Designing a minibinder for a 2Fe-2S ferredoxin

The target is a 2Fe-2S ferredoxin from Pseudomonadota.

Target sequence: MPVIHVTNRKGVSSTLEAEVGVPLMEALREHGDVEALCGGNCACATCHVHIDERWIERVGSAGPDEMTLLDYSMEKRPTSRLSCQVQMVEAFDGLQLHIAASEG

Starting binder sequence: DKHLKKKYKKEIRKLIKNANEGNYLKVKIKIIKIAKEYKKQGGDLDDLIEALKELYETETNVEKKYVIKNLIRILSRI

Backbone model:
């Protein structure tokens, strides 16, 4: 199972295991000791993550619909993704990301 | 225009009613497009925000409430 390195909104880092073939958001939701995620399919701010700069090319770019939603975020960065739109694959073992600040 | 306002509010209510975990992204994108078109036709986005706030008040599904809240925030920035 891929291991993901997550830094929360307070700067605290942890690791979690992710199931291949499910969205990154589901791994983040299940891990419990990061901020509780209440959305699905782009429903809330906790879906927004900043992919580590070294990983963004491997993870890939946001599609047009995802980008449209990200464009209205005050926390948008070049590394922004909505975690519900990132499918986990084995190649993402060691993935590093930061949970974006809450926008409500 | 009263007819324009009623039409657009009705469409937003229909989209939210049919929204679920399988289509939230597409619903949000469509509502954003509808809001932009309403504004382009001279509509006041506060009309649509009012409709969303009413839906928020009566919605019992926690996830859908957050979708509606996020849409209110987005429309406020258009």
């Amino acid at each position: 199972m891929p291991v993901i390195h997550v830094t929360n909104r307070k700067g605290v880092s942890s690791t979690l295991e992710a199931e291949v073939g499910v969205p990154l958001m589901e791994a983040l939701r299940e891990h419990g000791d990061v901020e509780a995620l209440c959305g699905g399919n782009c429903a809330c701010a906790t879906c927004h993550v900043h992919i580590d700069e070294r990983w963004i090319e491997r993870v890939g770019s946001a599609g047009p619909d995802e980008m449209t939603l990200l464009d209205y975020s005050m926390e948008k960065r070049p590394t922004s993704r909505l975690s519900c739109q990132v499918q986990m694959v084995e190649a993402f073992d060691g993935l590093q990301l930061h949970i974006a600040a809450s926008e409500g | 225009d009263k007819h324009l306002k009623k039409k657009y509010k009705k469409e937003i209510r229909k989209l939210i009613k049919n929204a679920n975990e399988g289509n939230y992204l597409k619903v949000k994108i469509k509502i954003i497009k509808i809001a932009k078109e309403y504004k382009k036709q001279g509509g006041d986005l506060d009309d649509l925000i009012e409709a969303l706030k009413e839906l928020y008040e009566t919605e019992t599904n926690v996830e859908k409430k957050y979708v509606i809240k996020n849409l209110i925030r987005i429309l406020s920035r258009i």

All structures here are computed, and every verdict on binding is inferred from them rather than measured.

Q: Does Tyr24Ile+Lys36Leu+Glu63Asp+Tyr66Met improve predicted recognition? In the starting binder, second-helix Tyr24 rests on target Asn41 and Lys36 hydrogen-bonds to target Tyr72, while fourth-helix Glu63 and Tyr66 meet target Gly39 and Cys44.

A: No, predicted recognition worsens, and the binder has no reliable placement. Leucine cannot make lysine's hydrogen bond, but any of the four swaps could be responsible. The starting design remains the current lead.

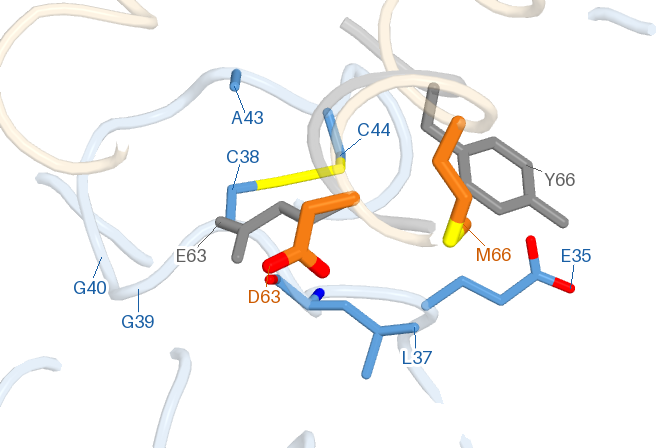
Glu63Asp and Tyr66Met near target Gly39, Ala43 and Cys44, with old side chains gray, new ones orange and target residues blue. Only one of the repeated predictions is pictured each time, with dashes for its possible hydrogen bonds; the description keeps to bonds found in a majority of the models.

Q: Is binding diminished in the Tyr24Phe+Lys26Tyr+Arg73Glu variant? Besides binder Tyr24's contact with target Asn41, Lys26 grazes target Asp65, and fourth-helix Arg73 hydrogen-bonds to the backbone of target Glu103.

A: Yes, predicted binding is diminished, with no convincing docked arrangement. Putting glutamate beside the acidic Glu103 may cause repulsion, though that swap is not tested alone.

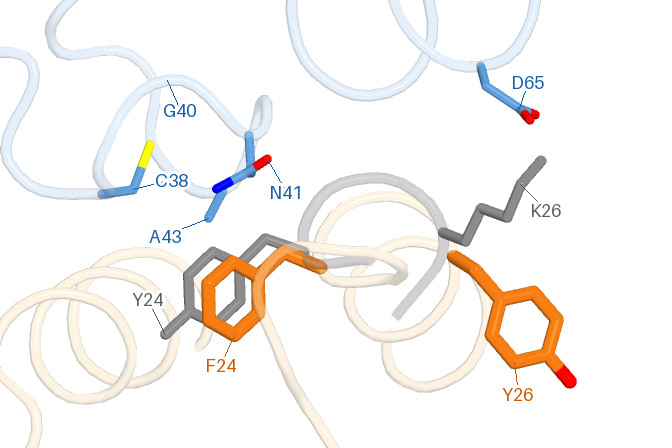
Tyr24Phe and Lys26Tyr near target Asn41, Ala43 and Asp65.

Q: Were the binder to carry Glu63Arg+Arg77Tyr, how would it fare? Its Glu63 lies against target Gly39. Its Arg77, late in the fourth helix, touches target Met74, hydrogen-bonds to the Tyr72 backbone and forms a salt bridge with Glu103.

A: Likely worse than the current lead, and its position becomes uncertain. Tyrosine lacks the charge for that salt bridge, which is one plausible cost.

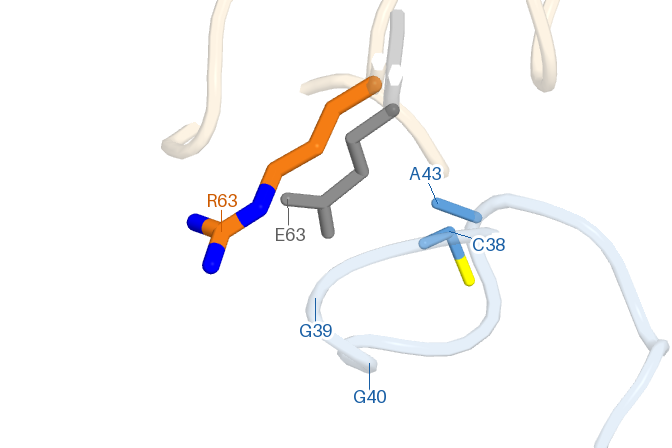
Glu63Arg near target Cys38, Gly39 and Ala43.

Q: Does Lys69Tyr leave binding unchanged? This fourth-helix binder lysine only brushes Gly104, the target's last residue.

A: No, predicted binding goes down, and no dependable complex emerges. So faint a contact does not explain the loss, although a positive charge may suit the target's acidic tail.

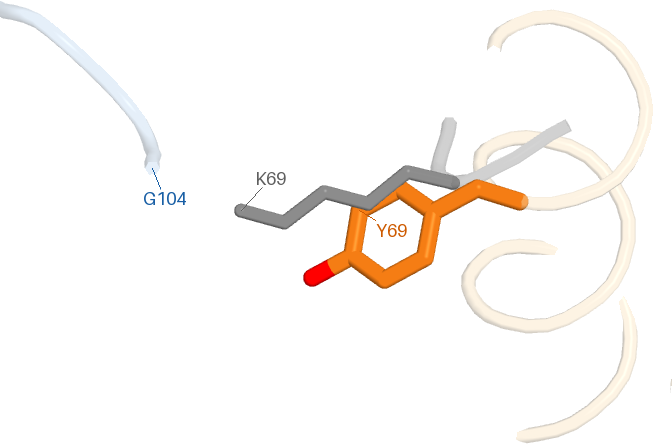
Lys69Tyr beside target Gly104.

Q: Does Ile32Trp+Tyr66Glu confer improved recognition? Binder Ile32, in the second helix, leans on target Tyr72, and binder Tyr66 on target Cys44.

A: No, computed recognition worsens, and the docking is unresolved. Tryptophan may crowd Tyr72, or the added negative charge may be unwelcome on an acidic target.

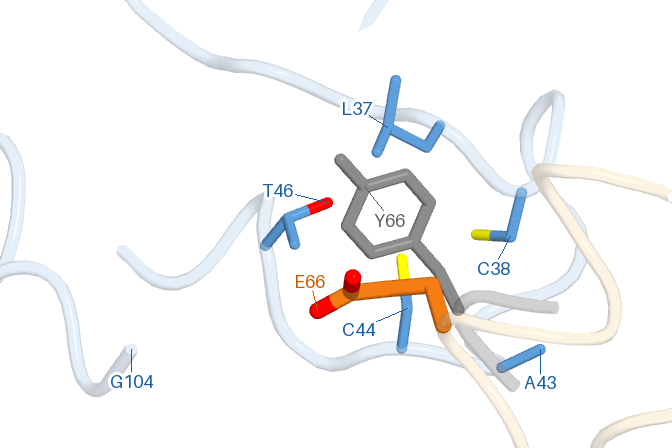
Tyr66Glu near target Leu37, Ala43 and Cys44.

Q: Is binding diminished by Lys26Pro? Binder Lys26 sits early in the second helix, just within reach of target Asp65.

A: Yes, modelled binding is diminished, with no trustworthy fit. Proline removes a positive charge near the aspartate and may also distort the helix.

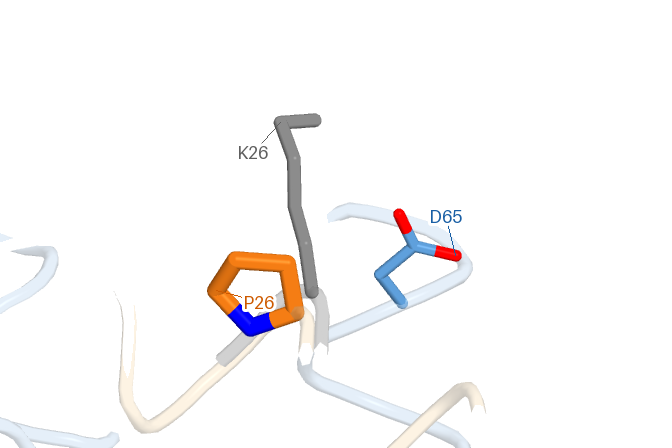
Lys26Pro beside target Asp65.

Q: How would a binder with Tyr24Phe+Leu25Phe+Ile78Met compare with the current lead? Its Tyr24 touches target Asn41, neighboring Leu25 meets target Cys42, Asp65 and Leu69, and terminal Ile78 rests on target Tyr72.

A: Likely better, and this candidate becomes the current lead. The binder shifts, bringing Phe24 onto target Cys44 and Phe25 against target Asp65, Glu66, Leu69, Leu82, Cys84 and Gln85, while Met78 stays on Tyr72. Binder Glu21 and Lys33 gain salt bridges to target Arg29 and Asp65, and binder Lys28 and Lys36 lose their hydrogen bonds. The broad Phe25 ring plausibly fills its site better than leucine, though the three swaps share the credit.

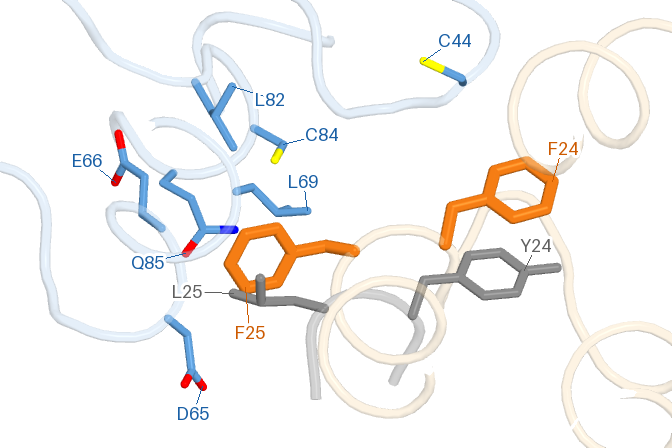
Leu25Phe and Tyr24Phe among target Cys44, Asp65, Leu69, Leu82 and Gln85.

Q: Does Phe25His+Lys28Phe+Arg77Lys leave binding unchanged? Binder Phe25 occupies the site around target Leu69 and Leu82, Lys28 also touches Leu69, and Arg77 holds target Tyr72, Met74 and Glu103.

A: No, predicted binding drops sharply, and no credible pose is found. Histidine is smaller and more polar than phenylalanine, and lysine offers fewer hydrogen bonds than arginine. Either could matter, as could the new ring at 28.

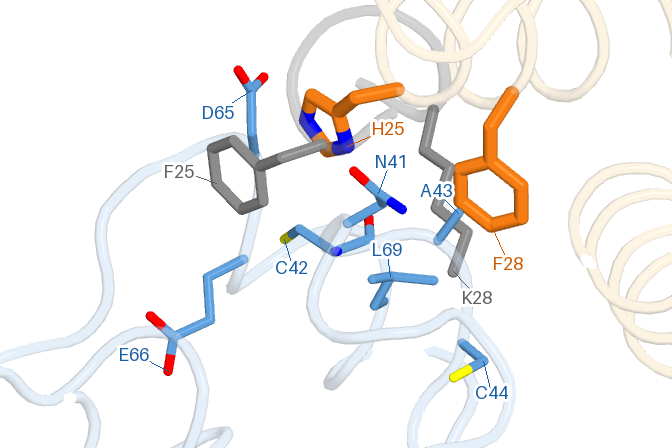
Phe25His and Lys28Phe near target Cys42, Asp65 and Leu69.

Q: Does Phe25Arg+Lys28Leu+Tyr66Trp improve recognition? Binder Phe25 and Lys28 share target Leu69, while Tyr66 now only skims target Gly104.

A: No, predicted recognition worsens. The binder moves, with Leu28 on target Ala43 and Leu69, Trp66 on target Leu37, and Arg25 merely grazing its surroundings. New hydrogen bonds appear elsewhere, but the salt bridges from binder Glu21 and Lys33 disappear. Flexible, charged arginine seems a poor substitute for a snug ring.

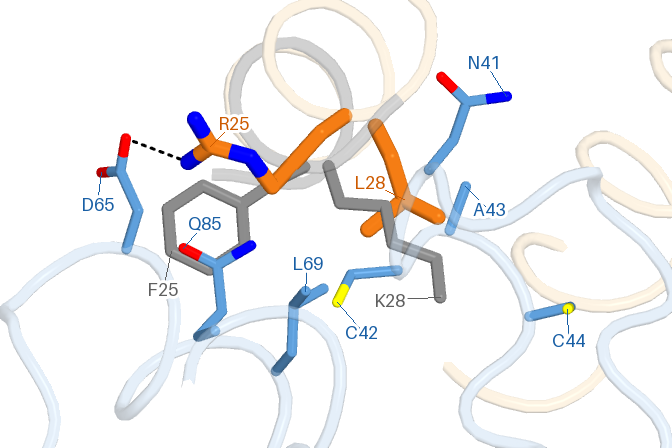
Phe25Arg and Lys28Leu near target Ala43, Asp65, Leu69 and Gln85.

Q: Is binding diminished in Phe24Trp+Phe25His+Lys36His+Glu63Met? Binder Phe24 lies on target Cys44, Phe25 fills the site by target Leu69, Lys36 brushes target Tyr72, and Glu63 meets target Ala43.

A: Yes, greatly diminished in the prediction, which cannot settle on a placement. Both candidates with His25 fare very badly, which casts suspicion on it without isolating it.

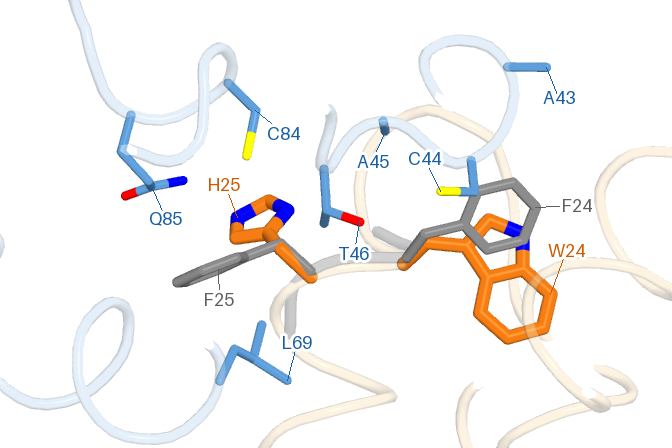
Phe25His and Phe24Trp, laid onto the earlier design's pose, near target Cys44, Leu69 and Gln85.

Q: Were the binder to carry Phe24Ile, how would it fare? Its Phe24 sits at the start of the second helix, against target Cys44.

A: Likely far worse than the current lead, with no clear binding position. This single swap shows that the residue matters at this stage. Branched isoleucine may fail to cover the target's cysteine-rich loop as a flat ring does, or may unsettle the binder's helix.

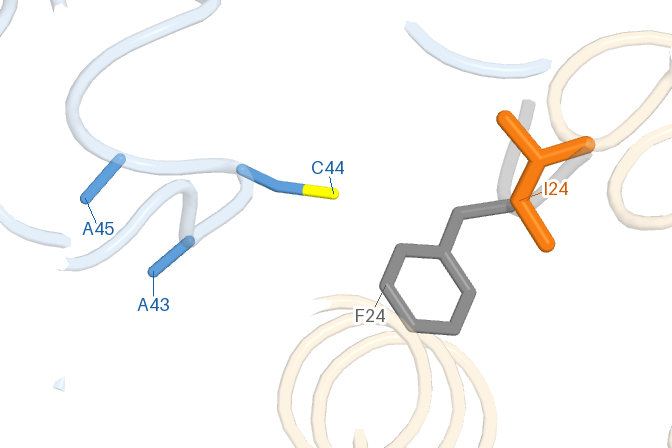
Phe24Ile beside target Ala43, Cys44 and Ala45.

Q: Does Ile29Met leave binding unchanged? Binder Ile29, in the second helix, nestles against Asp65, Thr68 and Leu69 on a target helix.

A: No, computed binding goes down. Methionine touches the same residues, but the salt bridge from binder Lys33 to target Asp65 is lost. The longer side chain may disturb the spacing between the helices.

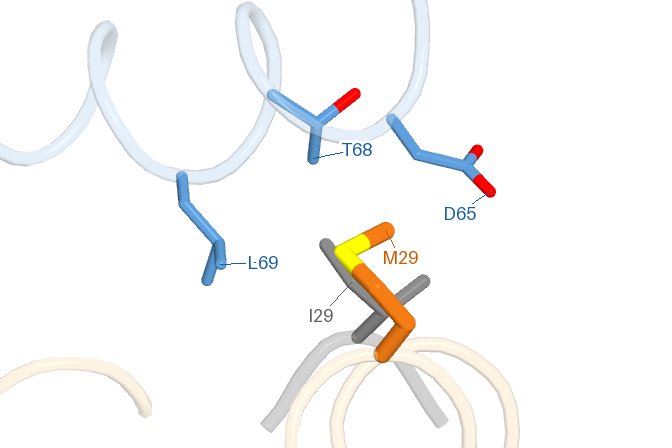
Ile29Met against target Asp65, Thr68 and Leu69.

Q: Does Lys36Glu+Tyr56Arg confer improved recognition? Binder Lys36 has only a glancing contact with target Tyr72, and third-helix Tyr56 has no steady partner on the target.

A: No, predicted recognition is much worse, and the complex is poorly defined. The contacts do not explain this, though losing Tyr56 might disrupt the binder's own fold.

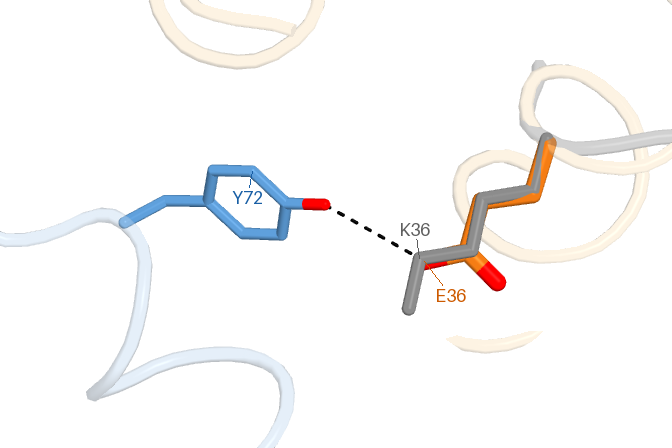
Lys36Glu beside target Tyr72.

Q: Is binding diminished by Lys2His+Glu21Pro+Ile29Val+Lys36Glu? Binder Lys2, in the first helix, makes no lasting target contact, and loop residue Glu21 pairs with target Arg29. Binder Ile29 meets target Asp65, Thr68 and Leu69, and Lys36 skims target Tyr72.

A: No, predicted binding is enhanced, making this the current lead. Glu36 rests on Tyr72 and hydrogen-bonds to it, Val29 keeps Asp65 and Leu69, and binder Arg73 gains target Gly104. Pro21 gives up the salt bridge, and His2 stays uninvolved. A carboxylate suits tyrosine's hydroxyl, so Glu36 may help, and the previous candidate's loss now points more toward Tyr56Arg.

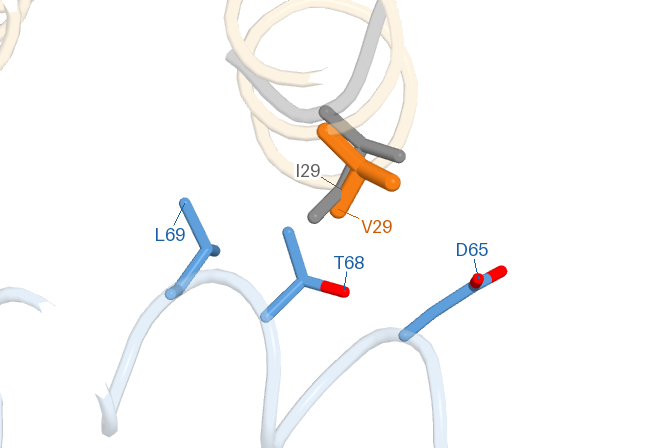
Ile29Val against target Asp65, Thr68 and Leu69.

Q: How would the binder fare with Lys28Gln+Tyr66Ala? In the current lead, Lys28 hydrogen-bonds to target Thr46 and touches Leu69, while Tyr66 hovers at the edge of the target loop from Gly39 to Cys44.

A: Likely better, so both swaps are carried forward. Gln28 keeps Leu69, Ala66 meets target Leu37, and binder Arg73 gains a salt bridge with target Glu103. The Thr46 hydrogen bond goes, as do contacts from binder Phe24, Phe25 and Val29 to target Ala45, Thr46 and Leu69, respectively. Removing a loosely engaged ring may let the fourth helix settle, but neither swap is isolated.

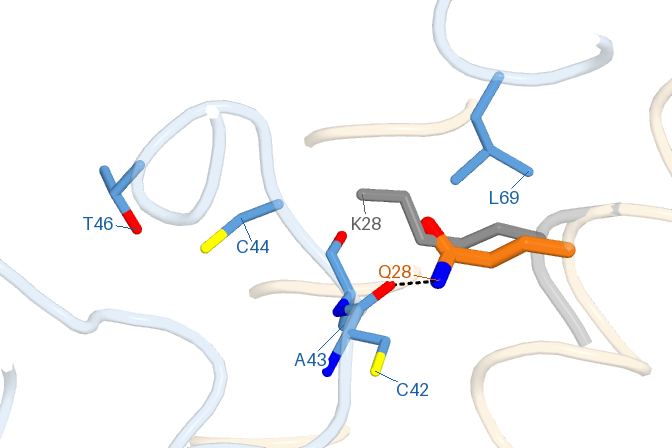
Lys28Gln near target Cys44, Thr46 and Leu69.

Q: Does Phe24Tyr+Phe25Met+Gln28Phe+Met78Tyr leave binding unchanged? Binder Phe24 now lacks a steady target contact, Phe25 touches target Asp65, Glu66, Leu69 and Gln85, Gln28 meets Leu69, and Met78 meets target Tyr72.

A: No, modelled binding falls steeply, leaving no reliable pose. Every candidate replacing Phe25 loses ground, as do both introducing Phe28, though always alongside other swaps.

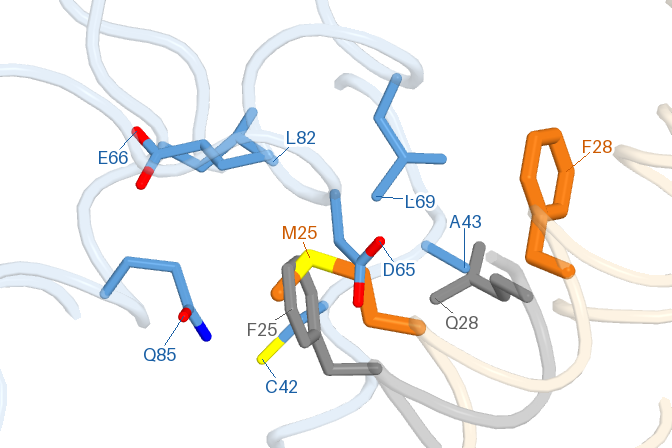
Phe25Met and Gln28Phe near target Asp65, Leu69 and Gln85.

Q: Does Ile32Val improve recognition? Binder Ile32 sits against Thr68, Leu69 and Tyr72 of the target helix.

A: Yes, predicted recognition improves, and this becomes the current lead. Valine keeps those contacts, while binder Val29 regains target Leu69 and binder Lys33 reaches target Thr68. Trimming one carbon probably lets the helices sit closer, consistent with the earlier loss when tryptophan occupied this position.

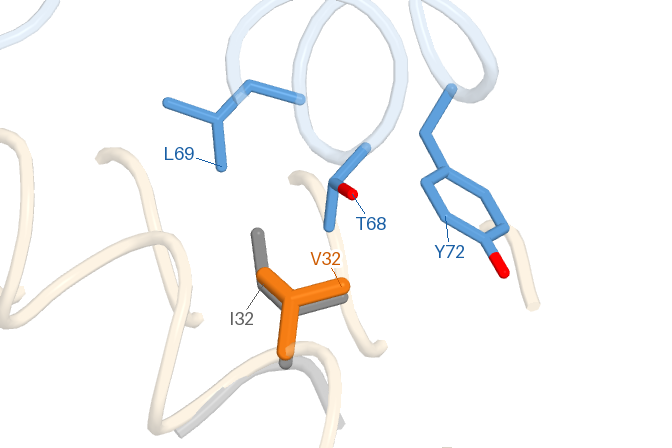
Ile32Val against target Thr68, Leu69 and Tyr72.

Q: Is binding diminished in the Leu4Asn+Asp44Leu variant? Neither binder residue, one in the first helix and one in a loop, steadily contacts the target.

A: No, predicted binding is about the same. The replacements also stay off the interface, which probably explains it, and they are not kept.

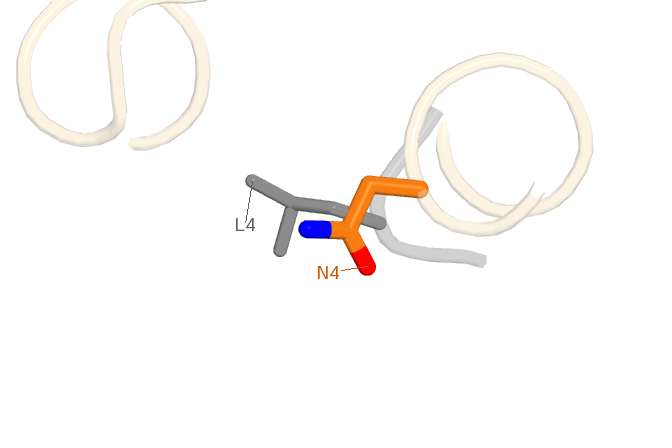
Leu4Asn, with no target residue close enough to draw.

Q: Were the binder to carry Asn23Thr, how would it fare? Its Asn23 lies in the loop before the second helix, with no regular target partner.

A: Likely on par with the current lead, which stays in place. Thr23 makes no steady contact either, and a contact gained between binder Arg77 and target Met74 brings no clear benefit.

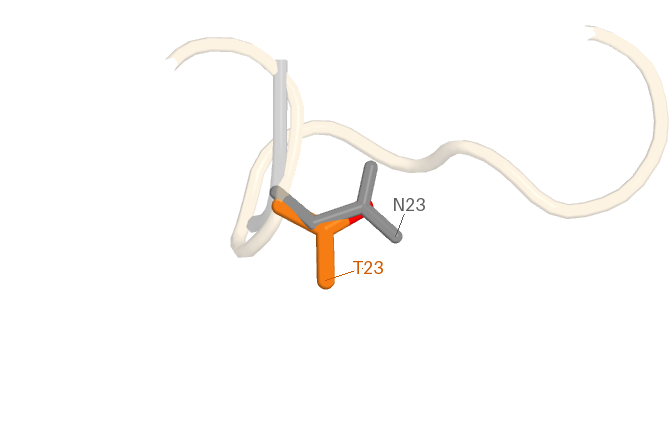
Asn23Thr, with no target residue near enough to show.

The best design overall is the Ile32Val candidate, predicted to bind far better than the start, with a confidently modelled interface. It carries Lys2His+Glu21Pro+Tyr24Phe+Leu25Phe+Lys28Gln+Ile29Val+Ile32Val+Lys36Glu+Tyr66Ala+Ile78Met.

Final binder sequence: DHHLKKKYKKEIRKLIKNANPGNFFKVQVKIVKIAEEYKKQGGDLDDLIEALKELYETETNVEKKAVIKNLIRILSRM

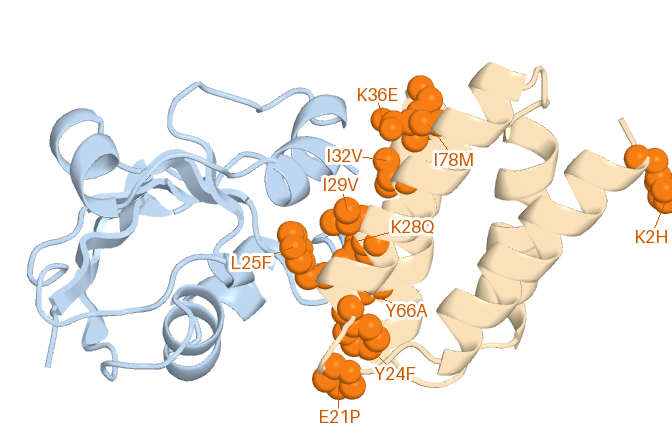
The final complex, with the target pale blue, the binder pale orange and side chains that differ from the start as orange spheres.

The predictions favor a binder whose second helix lies closely along the target's Asp65 to Tyr72 stretch. They prefer phenylalanine at binder position 25, reaching target Leu69, Leu82 and Gln85, and compact hydrophobic valines at 29 and 32, with Gln28 also on Leu69. Target Tyr72 is flanked by binder Val32, Ile74 and Met78 and hydrogen-bonded by Glu36. Positive side chains meet the target's acids: binder Lys33 pairs with Asp65, while Arg73 and Arg77 pair with Glu103 and bond to the Tyr72 backbone.

Single swaps argue against isoleucine at binder position 24, proline at 26, methionine at 29 and tyrosine at 69. With less certainty, since the swaps come in groups, the predictions also disfavor replacing Phe25, Tyr56 or either interface arginine, and placing large rings at 28 or 32.